Mutating a nanobody against an HPr family phosphocarrier protein

The target is an HPr family phosphocarrier protein from Eubacteriales.

Target sequence: MVSEKITVKNPSGLHLRPAGILSNIASKCVSDVTLVKGDKRVNPKSVLVLMAAGIKCGDEITVECSGETEADDLKTIIDAIASGLGE

Starting nanobody: QVQLVESVGGLVQPGDSLRLSCAASGPTEGILAMAWFRQVPGKEREFVSHIFSTGYTRYADSVEGRFTISRDSAKRTVYLQMNTLAPEDTAAYYCAAATFFGFTFRSVSDYDSWGQGTLVTVSS

Computed backbone of the complex, before any changes:
Amino acid sequence: MVSEKITVKNPSGLHLRPAGILSNIASKCVSDVTLVKGDKRVNPKSVLVLMAAGIKCGDEITVECSGETEADDLKTIIDAIASGLGE
Amino acid sequence: QVQLVESVGGLVQPGDSLRLSCAASGPTEGILAMAWFRQVPGKEREFVSHIFSTGYTRYADSVEGRFTISRDSAKRTVYLQMNTLAPEDTAAYYCAAATFFGFTFRSVSDYDSWGQGTLVTVSS
Repeated sequence: MVSEKITVKNPSGLHLRPAGILSNIASKCVSDVTLVKGDKRVNPKSVLVLMAAGIKCGDEITVECSGETEADDLKTIIDAIASGLGE
Repeated sequence: QVQLVESVGGLVQPGDSLRLSCAASGPTEGILAMAWFRQVPGKEREFVSHIFSTGYTRYADSVEGRFTISRDSAKRTVYLQMNTLAPEDTAAYYCAAATFFGFTFRSVSDYDSWGQGTLVTVSS
């Protein structure tokens, strides 16, 4: 398992279109992916679960990846969030 | 649509530095990421570095610590500062831009606009 912290900086956070973009990218990753904010553990491969998590602009989260391709998948998810998710 | 024009490359010696630039024109407001790739003849294009519109950067392991990607404040020009050049860095360097979401942004298929390429030769 590998992990990295990132601050969500796009205005909508992980809601609306940004959530859809992130969930699509996460679904292409082979690893198990979890977003962690405080006590919340969120599977980003489901857009509904992701939007319900309440992750907003300015929140710091930890991305966790576990699997054979965990290192590359972590980079992919971190880069997606860092890109601003279309905002 | 987006047009990319790289600066002239060069012939340098091992240990030298070189700075490449890439000017973007056209509908640049939709650019999500700009990147540098390189290609040695007979090989596939390989990822060197990218910079997102947010300013976040990533580097290939082979160049991290030696190369720096940056852009001007207007986000119309991206640069690649290449320090401590070695013969293994000899390649055609390509600027690329993405206006849609890809997957990793480290693959050629993630980019929809390309420069013509510029040759960097590091003598042995």

All structures and binding outcomes here are computed predictions, not measurements.

The predicted binding outcome for Y56I with F103M, compared with the starting design, is a large loss. Originally, Y56 in the binder's CDR2 loop rests on target A82, and F103 in CDR3 lies against target I25, K28, C29 and T76. The variant cannot be placed reliably on the target. Both replacements are hydrophobic, so ring shape may matter at one or both sites. The starting design remains the template, the best design so far.

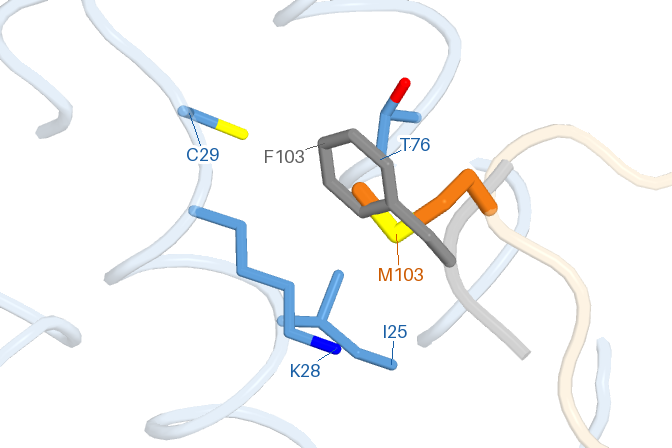
F103M beside target I25, K28, C29 and T76, with the old side chain gray, the new one orange and target residues blue. Throughout, dashed lines are the polar contacts of just the one model drawn; the description keeps to bonds found in a majority of the models.

If the binder is mutated by T54N and T104S, it is predicted to bind more strongly. N54 in CDR2 keeps threonine's hydrogen bond to the backbone of target A82 and adds packing against S83, while binder Y56 gains a hydrogen bond to target D79. Position 104 in CDR3 only grazes target T76 and D79, before and after. The contacts point to asparagine's longer polar side chain, but neither mutation is isolated. Both enter the template.

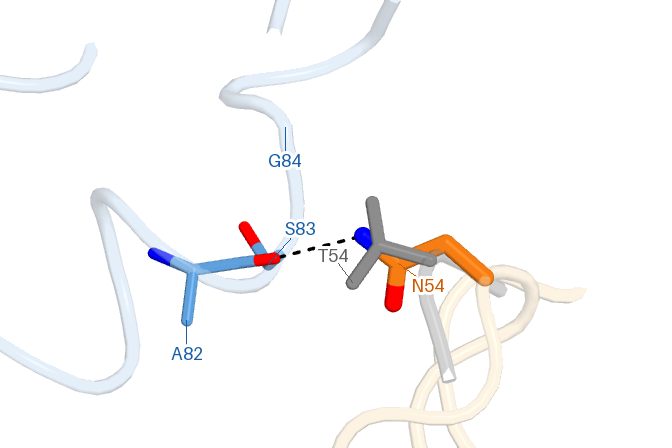
T54N beside target A82, S83 and G84.

N54L is a large loss for predicted binding. Leucine's side chain cannot form the hydrogen bond to the backbone of target A82, and it merely brushes A82, S83 and G84. Binder Y56 also loses its hold on target D79. This end of the target helix appears to prefer a polar partner, and N54 stays.

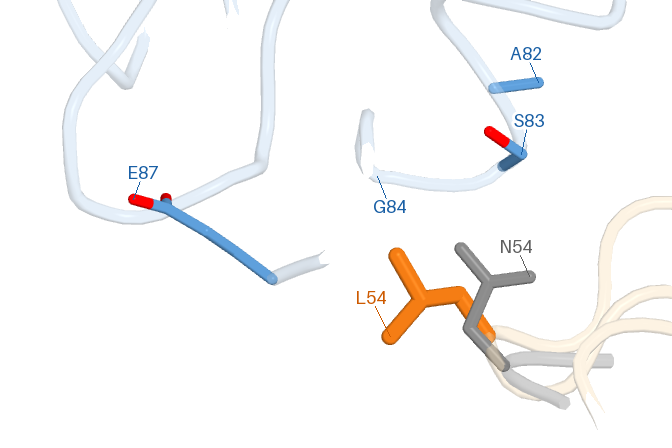
N54L beside target A82, S83, G84 and E87.

In terms of modelled binding, F101Y with R106A is a long step backward from the template. In CDR3, F101 covers target I21, I25, L85 and G86. Binder R106 hydrogen-bonds to target T76 and the D72 backbone, lies along K75 and forms a salt bridge with D79. Alanine could supply none of those polar bonds, but the variant has no dependable pose, and this pair alone cannot apportion the loss.

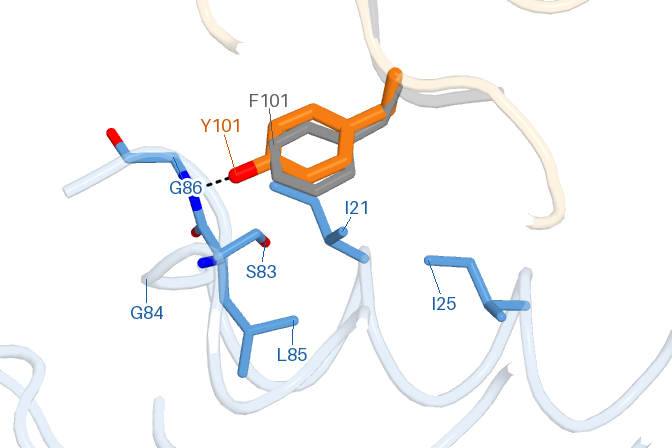
F101Y beside target I21, I25, L85 and G86.

For the variant with F103I and R106S, we would expect binding far weaker than the template's. Isoleucine replaces the flat ring against target I25, K28, C29 and T76 with a branched chain, and serine lacks the charge that pairs with target D79. Either change could be costly, though no trustworthy complex emerges to show which.

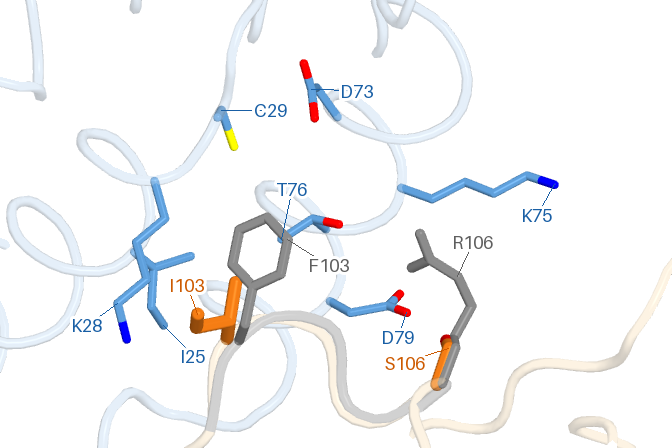
F103I and R106S, laid onto the template's pose, beside target I25, K28, C29, K75, T76 and D79.

With N54T and R58M, the modelled association seems to deteriorate sharply. The first mutation restores the original threonine opposite target A82 and S83. The second removes a CDR2 arginine that packs against target K75 and D79 and forms a salt bridge with the latter. Methionine avoids the like charge of K75, but the salt bridge may be worth more than that relief. With no reliable pose and a second mutation present, this remains an inference.

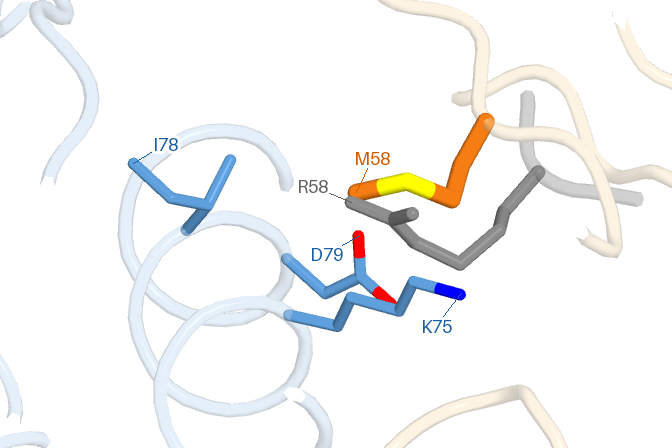
R58M beside target K75, I78 and D79.

Against the template, the computed outcome for N54G with F101L is a large loss. Glycine gives up the hydrogen bond to target A82 and the packing on S83, and only skims K9. Leucine still reaches target I21 and L85, but no longer I25 or G86. Binder F52 picks up target A82, and binder Y56 leaves target D79 for E4 and I78. These new contacts apparently cannot make up for the two smaller residues.

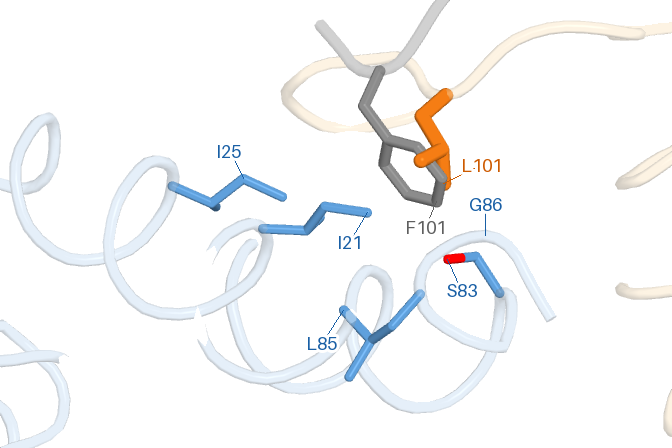
F101L beside target I21, I25, L85 and G86.

If the binder receives F101Y alone, it is expected to bind more strongly. The ring loses target I25 but stays against I21, L85 and G86, and the tyrosine adds a hydrogen bond to the G86 backbone. The backbone of binder G102 also gains a hydrogen bond to target K28. Tyrosine seems to suit a hydrophobic patch edged by accessible backbone, which suggests that R106A drove the earlier loss of the pair. Y101 joins the template.

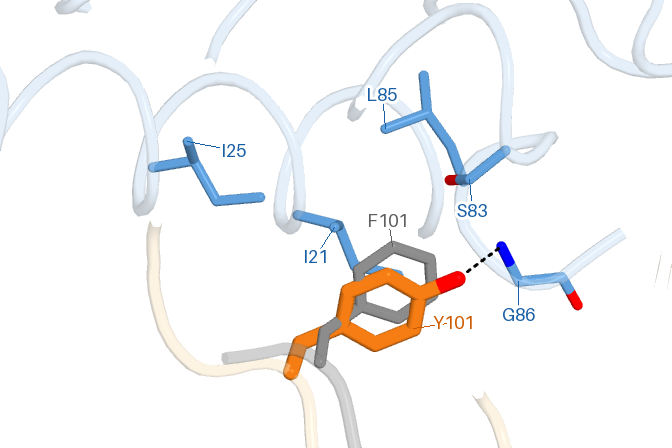
F101Y beside target I21, I25, S83, L85 and G86.

N54H with R106Y is a heavy loss for predicted binding. In the template, N54 now hydrogen-bonds to the backbones of both target A82 and S83, a geometry the bulkier histidine may not match. Tyrosine at 106 can donate a hydrogen bond but cannot replace the salt bridge to target D79. The variant's placement is too uncertain to check either idea.

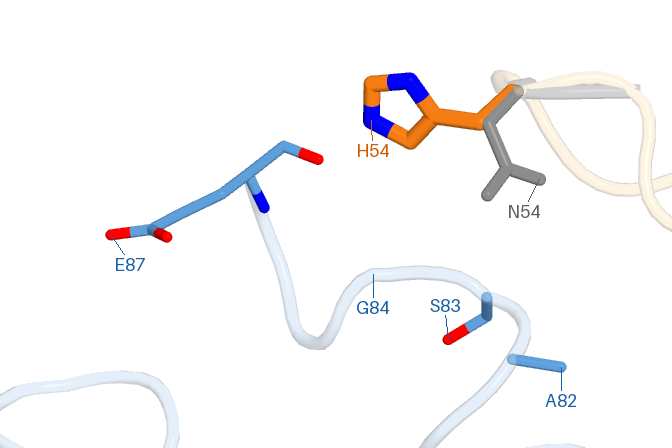
N54H, laid onto the template's pose, beside target A82, S83, G84 and E87.

In computed binding, F52S with G102T is a major step backward. F52 in CDR2 lies over target D79 and S83, whereas serine hardly reaches A82. Binder T102 loses glycine's backbone bond to target K28 and only brushes S83. The whole binder shifts, with N54 leaving target A82 and S83 for K9, and Y56 meeting target I6 and K9. The ring, the flexible glycine or both may be needed to hold the template's pose.

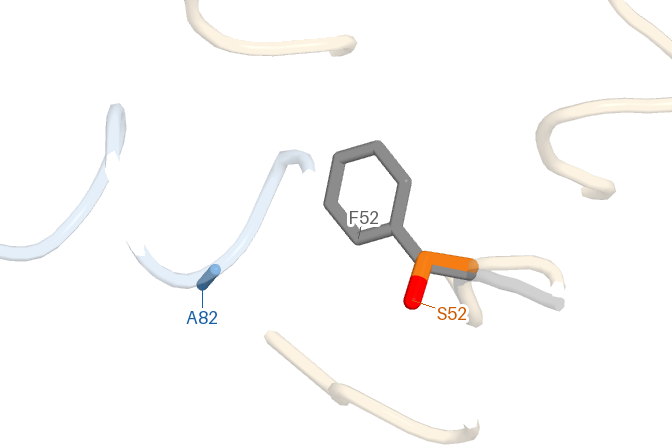
F52S beside target A82, with the old binder laid onto the new pose.

For Y56N with F103L, we would expect much weaker binding than the template's. Binder Y56 packs against target D79 and A82 and hydrogen-bonds to D79, a span probably beyond asparagine. Leucine offers less flat surface to target I25, K28, C29 and T76. As with the earlier removal of these two rings, no convincing pose results, and their contributions cannot be separated.

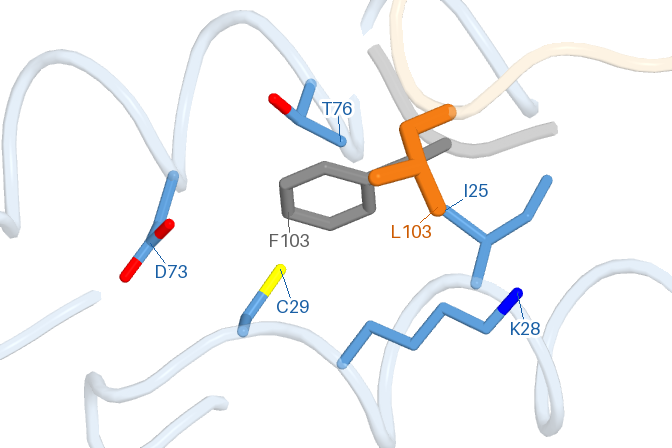
F103L beside target I25, K28, C29 and T76.

With R106H, the predicted association seems to deteriorate greatly. Arginine's contacts with target D72, K75, T76 and D79 dwindle to a faint touch on D79. Binder Y101 gains hydrogen bonds to target S83 and the L85 backbone, without rescuing the variant. This single mutation isolates the importance of R106, most likely because histidine is shorter and mostly uncharged at neutral pH.

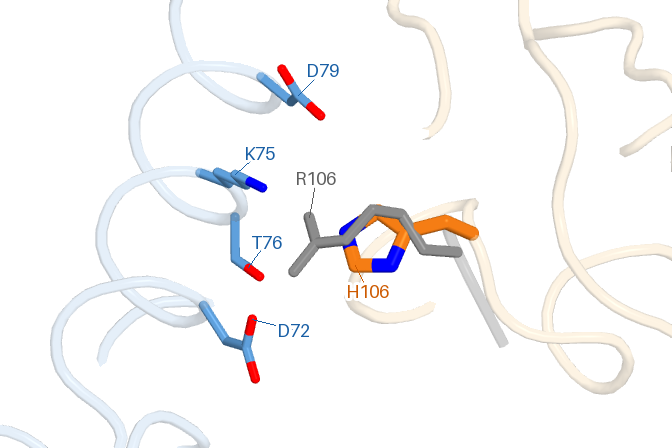
R106H beside target D72, K75, T76 and D79.

The predicted outcome for F105L with S109E, relative to the template, is a gain. Neither CDR3 position makes lasting contact with the target, before or after. Binder Y101 gains packing on target I25 and loses it on G86. An effect on loop shape is possible, but the contacts do not explain the result. Both mutations are carried forward.

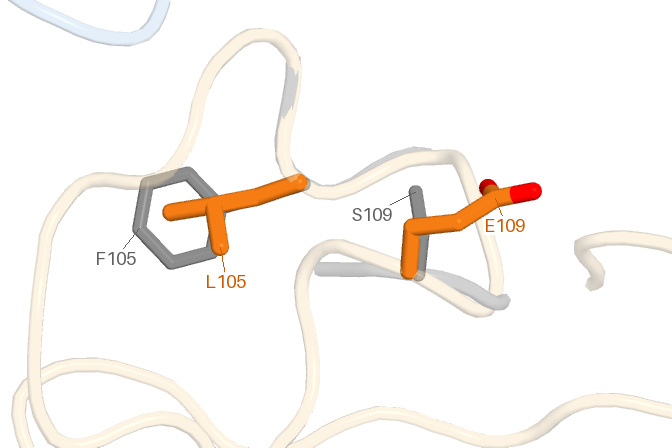
F105L and S109E, with no target residue near enough to be drawn.

If this template is given F103Y and R106V, it is predicted to bind far less strongly. Y103 keeps target K28 and T76 and trades C29 for I25, while the short, nonpolar V106 loses all of arginine's contacts. Binder H50 and F52 let go of target D79, and binder G102 of target K28. New packing by L32 on target G86 and Y56 on target S83 does not compensate. Given R106H, losing arginine is a plausible cause, leaving the effect of F103Y unresolved.

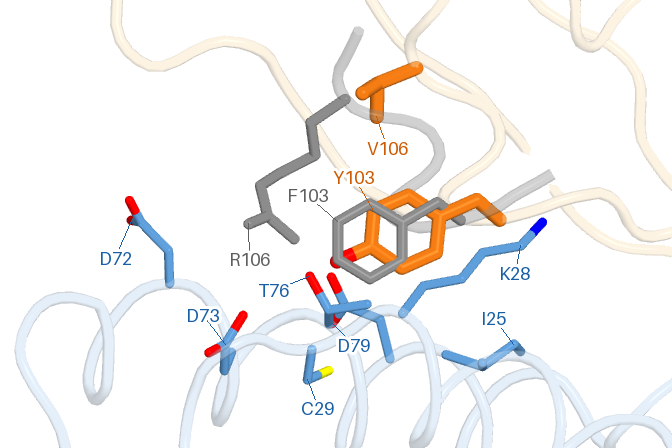
F103Y and R106V beside target I25, K28, C29, D72, T76 and D79.

Y101Q is a large loss for modelled binding. In the current template, tyrosine rests on target I25 and A80, whereas glutamine contacts I21 and I25. Along the loop, G102 loses its bond to target K28, and S104 its packing on target T76. Since glutamine can also form hydrogen bonds, the missing feature is probably the rigid ring, which may brace its neighbors.

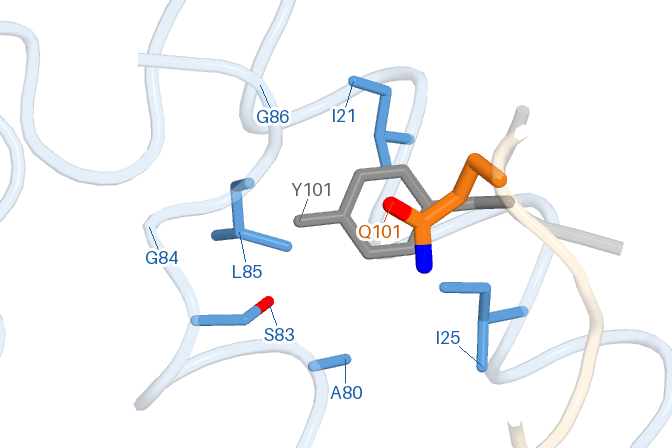
Y101Q beside target I21, I25 and A80.

In terms of predicted binding, F52T with R106N falls far behind the template. Threonine lacks the broad face that covers target D79 and S83, and asparagine has neither the reach nor the charge that arginine brings to target D72, T76 and D79. No reliable pose is found, though the loss agrees with earlier variants at both positions.

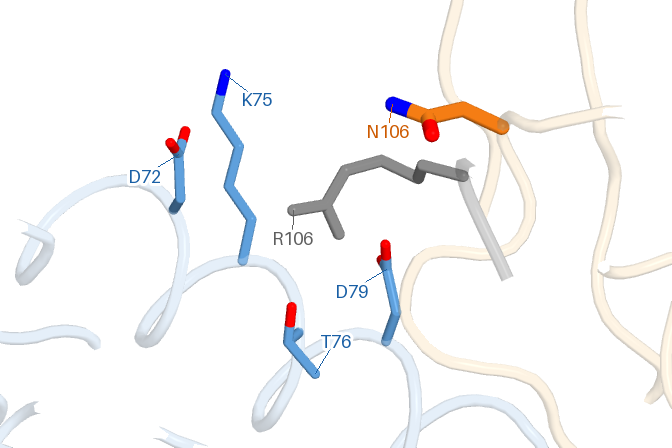
R106N beside target D72, K75, T76 and D79.

The best design carries T54N, F101Y, T104S, F105L and S109E. Its interface is modelled with confidence, and it is predicted to bind far better than the starting nanobody.

Final sequence: QVQLVESVGGLVQPGDSLRLSCAASGPTEGILAMAWFRQVPGKEREFVSHIFSNGYTRYADSVEGRFTISRDSAKRTVYLQMNTLAPEDTAAYYCAAATFYGFSLRSVEDYDSWGQGTLVTVSS

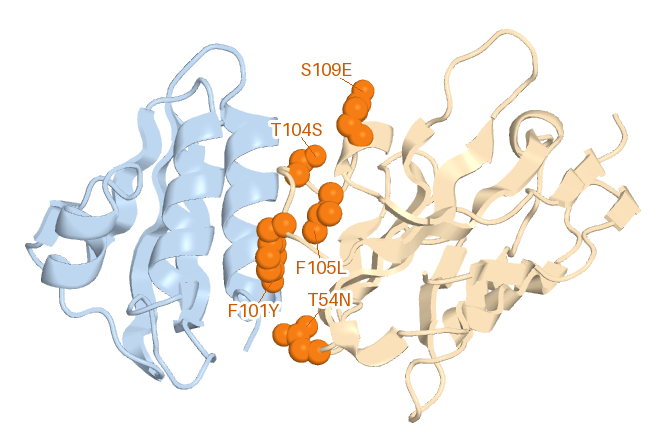
The final complex, with the target pale blue, the binder pale orange and side chains that differ from the start as orange spheres.

The predictions favor a binder that surrounds target D79, with salt bridges from R58 and R106, hydrogen bonds from H50 and Y56, and packing from F52. Single mutations give the clearest support to three binder positions: a long, positive arginine at 106 along the target helix, a compact polar asparagine at 54 for the backbone of target A82 and S83, and an aromatic residue at 101, preferably tyrosine, near target I25. The case for keeping F52, Y56, R58, G102 and F103 rests on their contacts and on paired mutations, and S104, L105 and E109 are likewise supported only in pairs. The predictions disfavor replacing either interface arginine, putting leucine at 54, or exchanging the contacting rings for smaller, nonaromatic side chains.